# Editing an antibody Fv against a head decoration protein

The target, a head decoration protein from Rhizobiaceae: MVYTAPKLAGNFVLVEVHEILSRDEYTLKQDAAEYKVGTLVISEYATGAKTGKYVRATQTLVDAEAGADFAVVFDNVDASAADTKAAVFHQLGVVKGANLVLDASITVAETKALLAKQTIKVL

The starting Fv, numbered sequentially along VH and VL: VH: QVQLQQPGAELVKPGASVKLSCKASGYTFTDYRIHWVKQRPGHGLEWIGEIHPKYGIANYNEKIQKKATLTADKSSSTAFMQLSSLTSEDSAVYYCARGLSGRRLDVWGAGTTVTVSS VL: DILLTQSPAILSVSPGERVSFSCRASQSILLYLHWYQQRTNGSPRLLIKYAEILQSGIPSRFSGSGSGTDFTLSINSVESEDIANYYCQQGYSLPVTFGSGTKLEIK

Co-folded model of the target and the binder:
């Protein structure tokens, strides 16, 4: 591949309405594994309420909280040392499903429904 | 194997209360909501409510007369629905079901047939 | 509350025919429409989740389509074991609601 570096950051974005609206800064929970560009993350819950942090989406987490919201990690993030603020894509656009980084328990087909509530179309 | 066990039948008198049980096995009980659904002959499926066993938070169908109280016991992996002030209109099959994202109901109990008669 | 209107109330077909079940929502529910089968004396069984995704263990002759307000469940070649009532259900907003059902009969 000729353009490895430019295609890594935001490589899943096909359309965004405007970066100020579509992107935000979220706190990613500490994790020994790097959050790769395109990683689907889900709002963390504790005691029945959102904590303000985001974790890798898994089918178990997706199924547990109907009120959870999602985001897609915009660039690689090393959160191994601490919870880390990072750029995410969270609304108002179109993403390439093939460029999403999903836990093995989640299919691209399911993400179409999950992201639709945030006005994100998955192609 | 995910299962929800319900007793098959309950016979109760008008004006009484009944507590229906739904015992979960084959998965982590506290990870998923339990929904309750009523089915009278000729009336289809009617959603009663849901409870999250981890937090004890319940949501009810406010459109229908509130007769149900939902609880969950983490230690026994059992959800309960108490129906109060029973009338003949409450004679039905009551299902519990495991709720997943999108509020889809992927595993159902066999249902408890409640018969309210004098 | 979101009303789900199923039509027709009864479908009567011969074995091997293709059949389609309609479900219409009173407002957009995006893809949050699920289909269930209930055989006589049985519990409902999830067939299709999120309008189009086949639940694990369900035969491939079942399929679903639609989004927004108009949804369709299809059986491409009906078998005798498919005799049942079929319900759509929305999970988009509380309260959860079901359609009135469509009964499938085999001639």
């Amino acid at each position: 591949m000729v353009y490895t570096a430019p295609k890594l950051a935001g490589n899943f974005v096909l359309v965004e309405v405007h970066e100020i609206l579509s992107r935000d800064e979220y706190t990613l929970k500490q994790d020994a594994a790097e959050y790769k560009v395109g990683t689907l993350v889900i709002s963390e819950y504790a005691t029945g309420a959102k904590t303000g942090k985001y974790v890798r989406a898994t089918q178990t987490l997706v199924d547990a909280e109907a009120g959870a919201d999602f985001a897609v990690v915009f660039d690689n993030v090393d959160a191994s040392a601490a919870d880390t603020k990072a750029a995410v894509f969270h609304q108002l656009g179109v993403v390439k499903g093939a460029n999403l980084v999903l836990d093995a328990s989640i299919t691209v087909a399911e993400t179409k429904a999950l992201l639709a509530k945030q006005t994100i179309k998955v192609l | 194997q995910v299962q929800l066990q319900q007793p098959g039948a309950e016979l109760v008198k008008p004006g009484a209360s009944v507590k229906l049980s739904c015992k979960a096995s084959g998965y982590t009980f506290t990870d998923y909501r339990i929904h309750w659904v009523k089915q009278r002959p000729g009336h289809g499926l009617e959603w009663i409510g849901e409870i999250h066993p981890k937090y004890g938070i319940a949501n009810y169908n406010e459109k229908i007369q509130k007769k149900a109280t939902l609880t969950a016991d983490k230690s026994s992996s059992t959800a309960f629905m108490q129906l109060s002030s029973l009338t003949s209109e409450d004679s039905a099959v009551y299902y519990c079901a495991r709720g997943l994202s999108g509020r889809r109901l992927d595993v159902w109990g066999a249902g408890t047939t409640v018969t309210v008669s004098s | 509350d979101i009303l789900l209107t199923q039509s027709p109330a009864i479908l009567s077909v011969s074995p091997g025919e293709r059949v389609s079940f309609s479900c219409r929502a009173s407002q957009s529910i995006l893809l949050y429409l699920h289909w269930y089968q209930q055989r006589t004396n049985g519990s409902p069984r999830l067939l299709i989740k999120y309008a189009e995704i086949l639940q694990s263990g369900i035969p491939s002759r079942f399929s679903g389509s639609g989004s927004g307000t108009d949804f369709t469940l299809s059986i491409n070649s009906v078998e005798s074991e498919d005799i049942a009532n079929y319900y759509c259900q929305q999970g988009y907003s509380l309260p959860v609601t079901f359609g009135s059902g469509t009964k499938l009969e085999i001639k």

All structures and binding outcomes here were computed, not measured.

1. VH Asp31→Gly/Tyr32→Met/Arg103→Ile with VL Leu31→Val was predicted to bind far more weakly than the template, the best design so far. VH Tyr32 had rested against target Asp63, and VL Leu31 against target Lys112 and Ala113. The mutant could not be placed reliably, leaving the cause unclear.

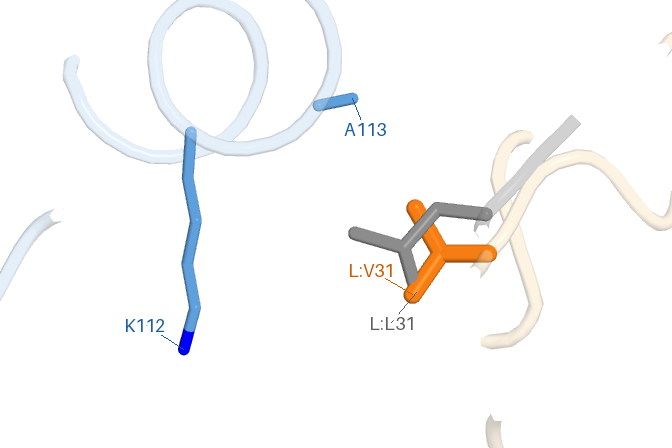
VL Leu31→Val near target Lys112 and Ala113, with the old side chain gray, the new one orange and the target blue. Only one of the repeated predictions is pictured each time, with dashes for its possible hydrogen bonds; the description keeps to bonds found in a majority of the models.

2. The binder with VH His52→Phe/Arg103→Leu was a stronger predicted hit and became the template. In CDR-H2, Phe52 replaced a hydrogen bond to the target's Ala64 backbone with nonpolar contact. In CDR-H3, Leu103 made no lasting contact but removed a positive charge near target Lys117, plausibly relieving repulsion.

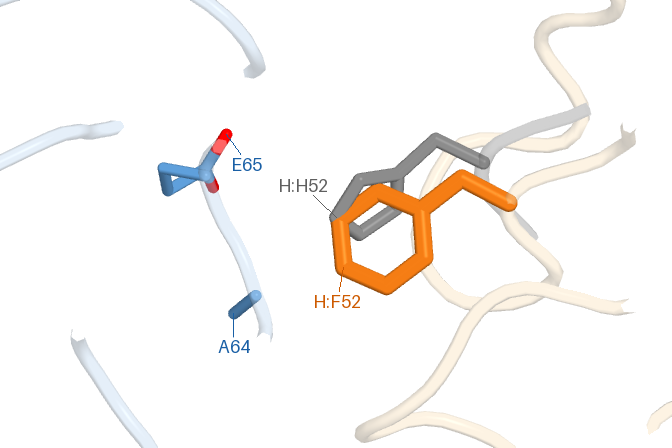
VH His52→Phe near target Ala64 and Glu65.

3. Against the target, the VH Leu100→Phe with VL Tyr32→Asp form performed far worse than the template in the model. Leu100 had lain against target Asp63, while Tyr32 had covered target Ala113 and Lys117 and hydrogen-bonded to the Ala113 backbone. No dependable complex emerged, though a short aspartate would hardly replace that ring.

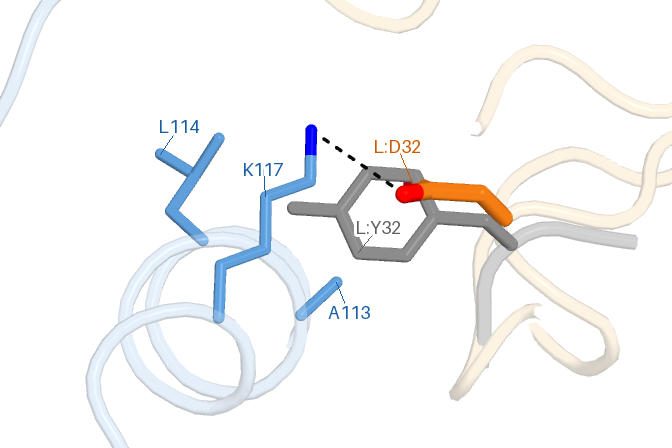
VL Tyr32→Asp near target Ala113, Leu114 and Lys117.

4. Given VH Leu100→Ser with VL Tyr32→Phe/Gly91→Arg, the binder was expected to bind far worse. Its placement was again uncertain. Phenylalanine lacks tyrosine's hydrogen-bonding hydroxyl, serine offers less surface than leucine, and arginine put positive charge where Gly91 had grazed target Lys117. Any of these could have hurt.

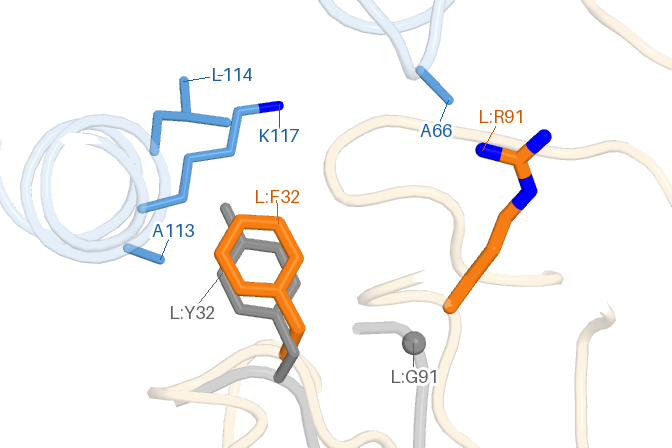
VL Tyr32→Phe/Gly91→Arg near target Ala113, Leu114 and Lys117.

5. VL Leu30→Met/Tyr92→Trp seemed to diminish predicted affinity. Trp92 preserved tyrosine's contacts with target Lys117, but Met30 touched only target Ala116, whereas leucine had also reached Lys117. Elsewhere, VL Glu52 lost a salt bridge to target Lys112, and VH Arg33 its hydrogen bond to the target's Ala64 backbone.

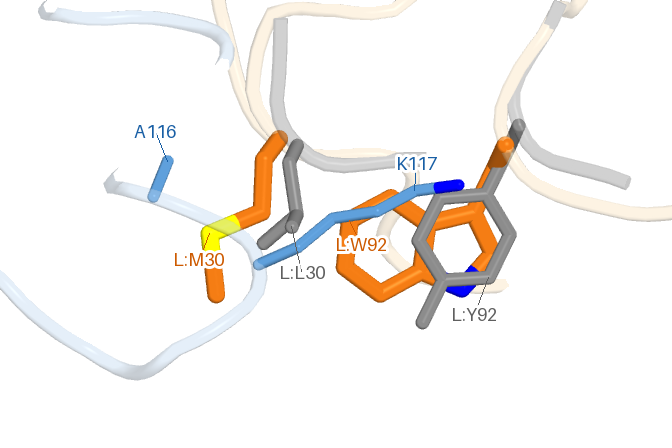
VL Leu30→Met/Tyr92→Trp near target Ala116 and Lys117.

6. Adding VH Phe52→Ser with VL Glu52→Tyr weakened computed binding. Serine gave up the ring's contact with target Ala64. Tyrosine, which only brushed target Ala109 and Lys112, could not replace glutamate's salt bridge to that lysine. Both losses probably mattered.

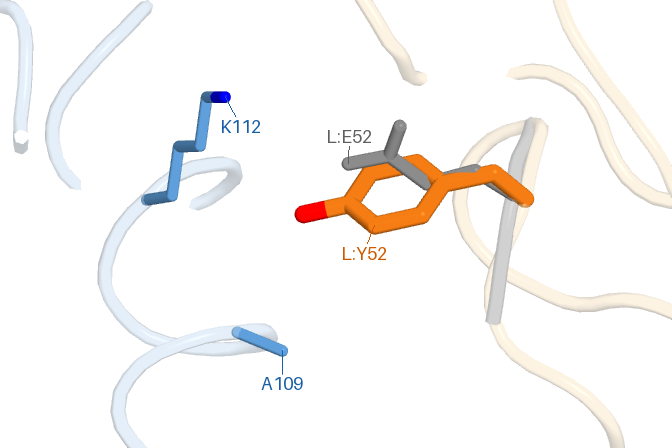
VL Glu52→Tyr near target Ala109 and Lys112.

7. VH Asp31→Asn/Ile57→Ser bound more strongly than the template in the prediction and replaced it. Asp31 had leaned on target Thr60, Asn31 only skimmed target Thr60, Asp63 and Ala64, and position 57 stayed out of steady contact. These contacts did not explain the gain, although removing negative charge near Asp63 may have helped.

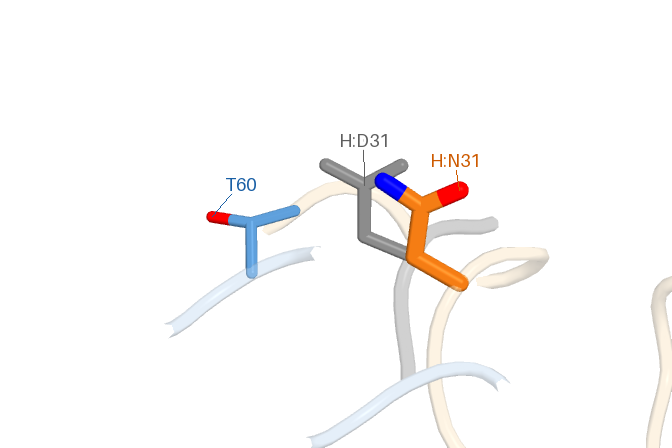
VH Asp31→Asn near target Thr60.

8. The binder with VH Lys54→Gly/Tyr55→Phe and VL Gln55→Met/Tyr92→Leu was a stronger modelled hit and became the template. Gly54 lost a salt bridge to target Glu65. Phe55 stayed against target Thr47 and Gly48 but lost hydrogen bonds to Gly48 and Glu65. Leu92 still touched target Lys117, without the backbone hydrogen bond, and Met55 made no steady contact. Compensation may have come from VH Tyr32 reaching target Ala64 and VH Ser101 bonding to the backbone of target Val62 and Asp63.

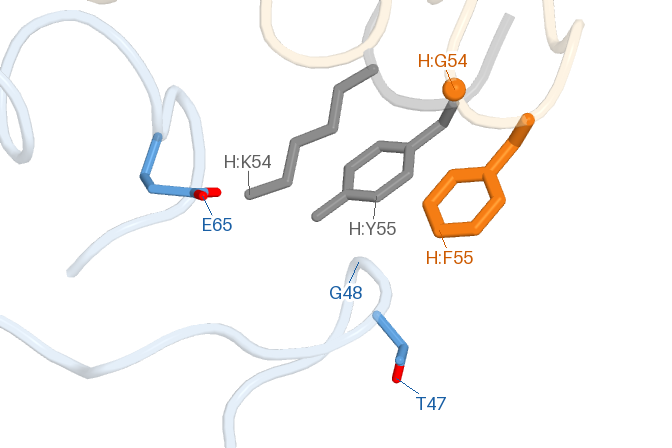
VH Lys54→Gly/Tyr55→Phe near target Thr47, Gly48 and Glu65.

9. The VH Ser101→Tyr/Arg104→His form performed far worse than the template in the model. Tyr101 lay against target Val62, Ala66 and Leu114 but lost serine's backbone hydrogen bonds, while His104 lost a salt bridge to target Asp63. The added nonpolar contact apparently could not pay for the polar losses.

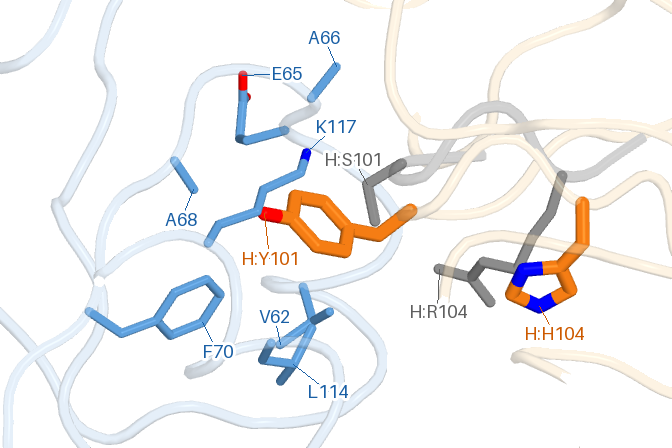
VH Ser101→Tyr/Arg104→His near target Val62, Ala66 and Leu114.

10. Given VH Leu100→Lys/Ser101→Asn, the binder was expected to bind far worse. Lys100 gained a salt bridge to target Asp63. Asn101 kept the hydrogen bond to the target's Val62 backbone but lost hold of Asp63. This stretch of CDR-H3 may have depended more on close fit than on charge pairing.

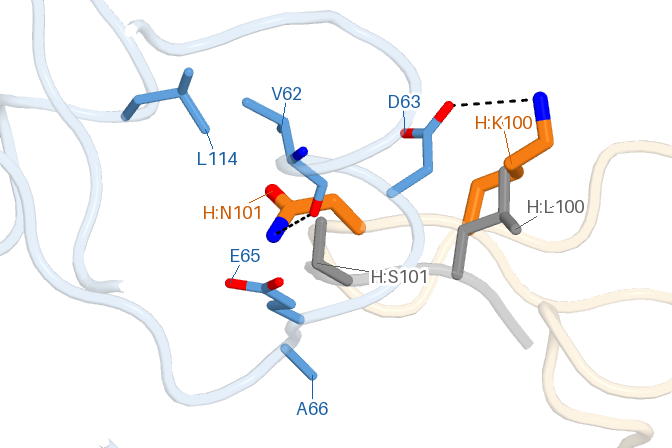
VH Leu100→Lys/Ser101→Asn near target Val62 and Asp63.

11. VH Phe55→Trp with VL Glu52→Tyr seemed to diminish predicted affinity greatly. Trp55 kept contact with target Thr47 and Gly48 and added Glu65, while VL position 52 remained marginal. VH Ser101 lost its backbone-to-backbone bond with target Asp63, but other contacts formed, so the size of the drop was unexplained.

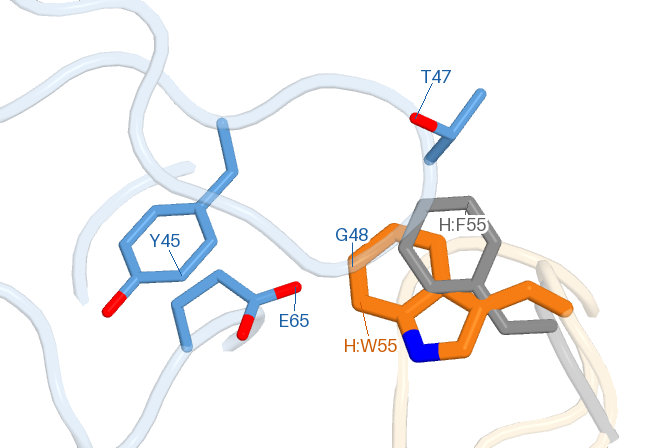
VH Phe55→Trp near target Thr47, Gly48 and Glu65, with the old binder overlaid on the new pose.

12. Adding VH Phe55→Tyr/Arg104→Ser/Asp106→Gly tightened computed binding, and this mutant became the template. The restored Tyr55 hydroxyl hydrogen-bonded to target Glu65, and VH Arg33 engaged both that glutamate and the target's Ala64 backbone. Ser104 gave up the salt bridge to target Asp63, and position 106 made no steady contact either way. Pairing with Glu65 may have outweighed that loss and the backbone bonds shed by VH Ser101.

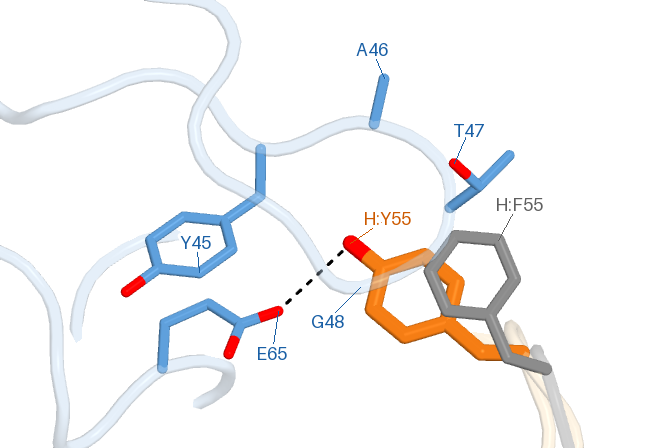
VH Phe55→Tyr near target Thr47, Gly48 and Glu65, with the old binder overlaid on the new pose.

13. VH Tyr32→Asn/Tyr55→Phe/Gly99→Arg/Ser101→Asp was predicted to bind far more weakly than the template. Asn32 scarcely reached target Asp63, and Phe55 lost the bond to target Glu65. Arg99 and Asp101 made new hydrogen bonds, but Asp101 placed negative charge near target Asp63 and Glu110, a likely penalty where serine had bonded to both.

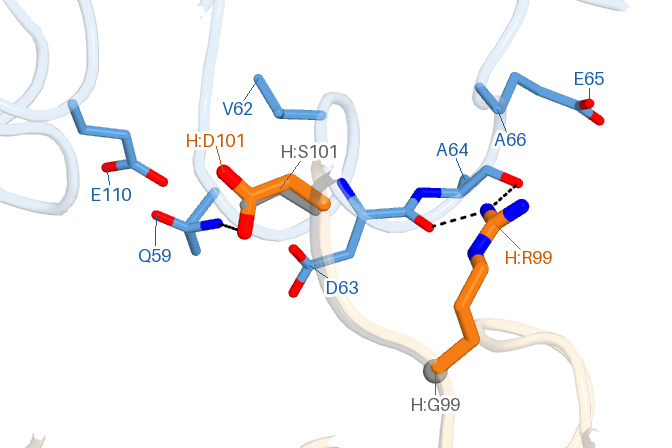
VH Gly99→Arg/Ser101→Asp near target Asp63, Ala64 and Glu110.

14. The binder with VL Leu30→Gly/Leu92→Asn was a weaker predicted hit than the template. Gly30 let go of target Ala116 and Lys117, and Asn92 only grazed Lys117. The leucines had probably helped by shielding the nonpolar part of that lysine's side chain.

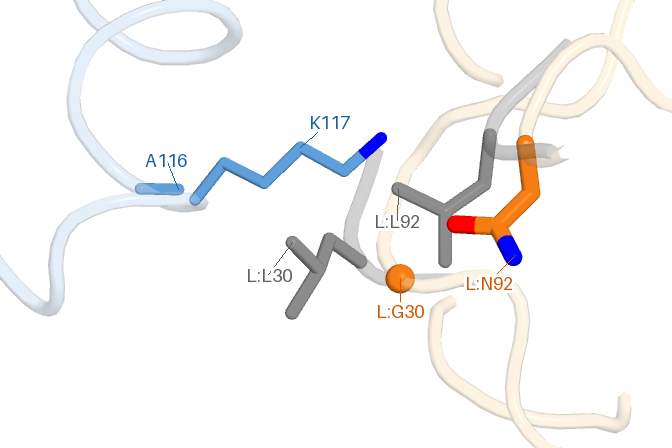
VL Leu30→Gly/Leu92→Asn near target Ala116 and Lys117.

15. The VH Leu103→Ser with VL Tyr32→Leu/Ile53→Val/Leu92→Asn form performed far worse than the template in the model. Ser103 lost contact with target Ala66, Leu32 with target Ala113, and Val53 with target Glu110, while Asn92 hardly met target Lys117. Together, these edits seemed to leave the target's surface too thinly covered.

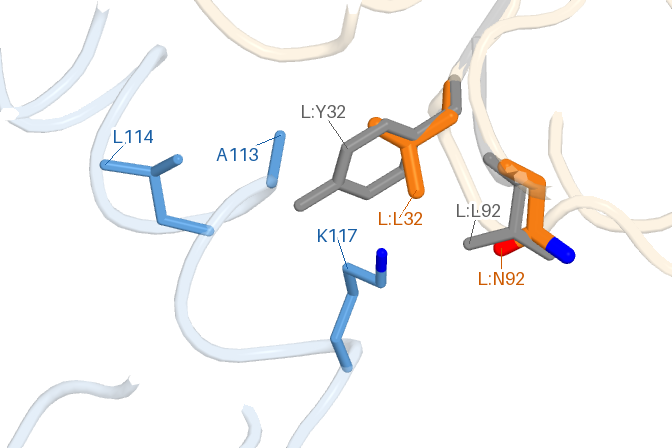
VL Tyr32→Leu/Leu92→Asn near target Ala113, Leu114 and Lys117.

The best design was mutant 12, which built on mutants 2, 7 and 8. It had a confidently modelled interface and was predicted to bind far better than the starting Fv.

Its sequence: VH: QVQLQQPGAELVKPGASVKLSCKASGYTFTNYRIHWVKQRPGHGLEWIGEIFPGYGSANYNEKIQKKATLTADKSSSTAFMQLSSLTSEDSAVYYCARGLSGLSLGVWGAGTTVTVSS VL: DILLTQSPAILSVSPGERVSFSCRASQSILLYLHWYQQRTNGSPRLLIKYAEILMSGIPSRFSGSGSGTDFTLSINSVESEDIANYYCQQGLSLPVTFGSGTKLEIK

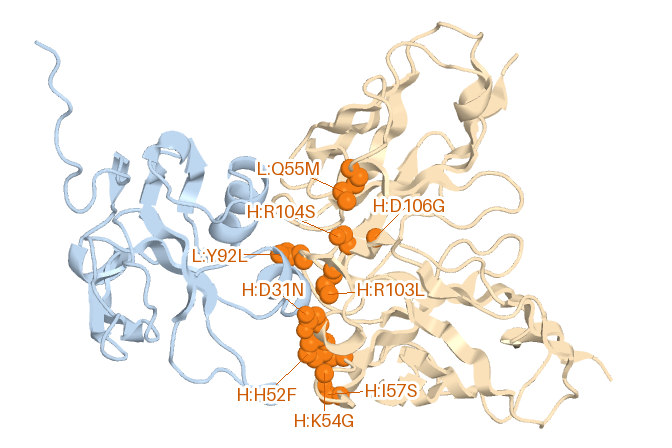
The final complex, with the target pale blue, the binder pale orange and side chains that differ from the start as orange spheres.

Because edits always came in groups, preferences at single positions remained inferences. On the target helix from Ala109 to Lys117, the predictions favored nonpolar and aromatic cover: VL leucines at 30, 31 and 92, tyrosines at 32 and 50, and Ile53, with VL Lys49 pairing with target Glu110.

Around target Val62 to Ala66, they favored a small, neutral, hydrogen-bonding VH Ser101, supported by VH Tyr32, Phe52, Leu100 and Leu103. VH Arg33 and Tyr55 supplied polar partners for target Glu65, with the tyrosine ring also covering target Thr47 and Gly48.

Every mutant that replaced VH Tyr32, Leu100 or Ser101, or VL Tyr32, was predicted to bind far worse. The predictions also argued against like charges near target Asp63, Glu110 or Lys117, and against trading a close fit for a salt bridge or extra bulk.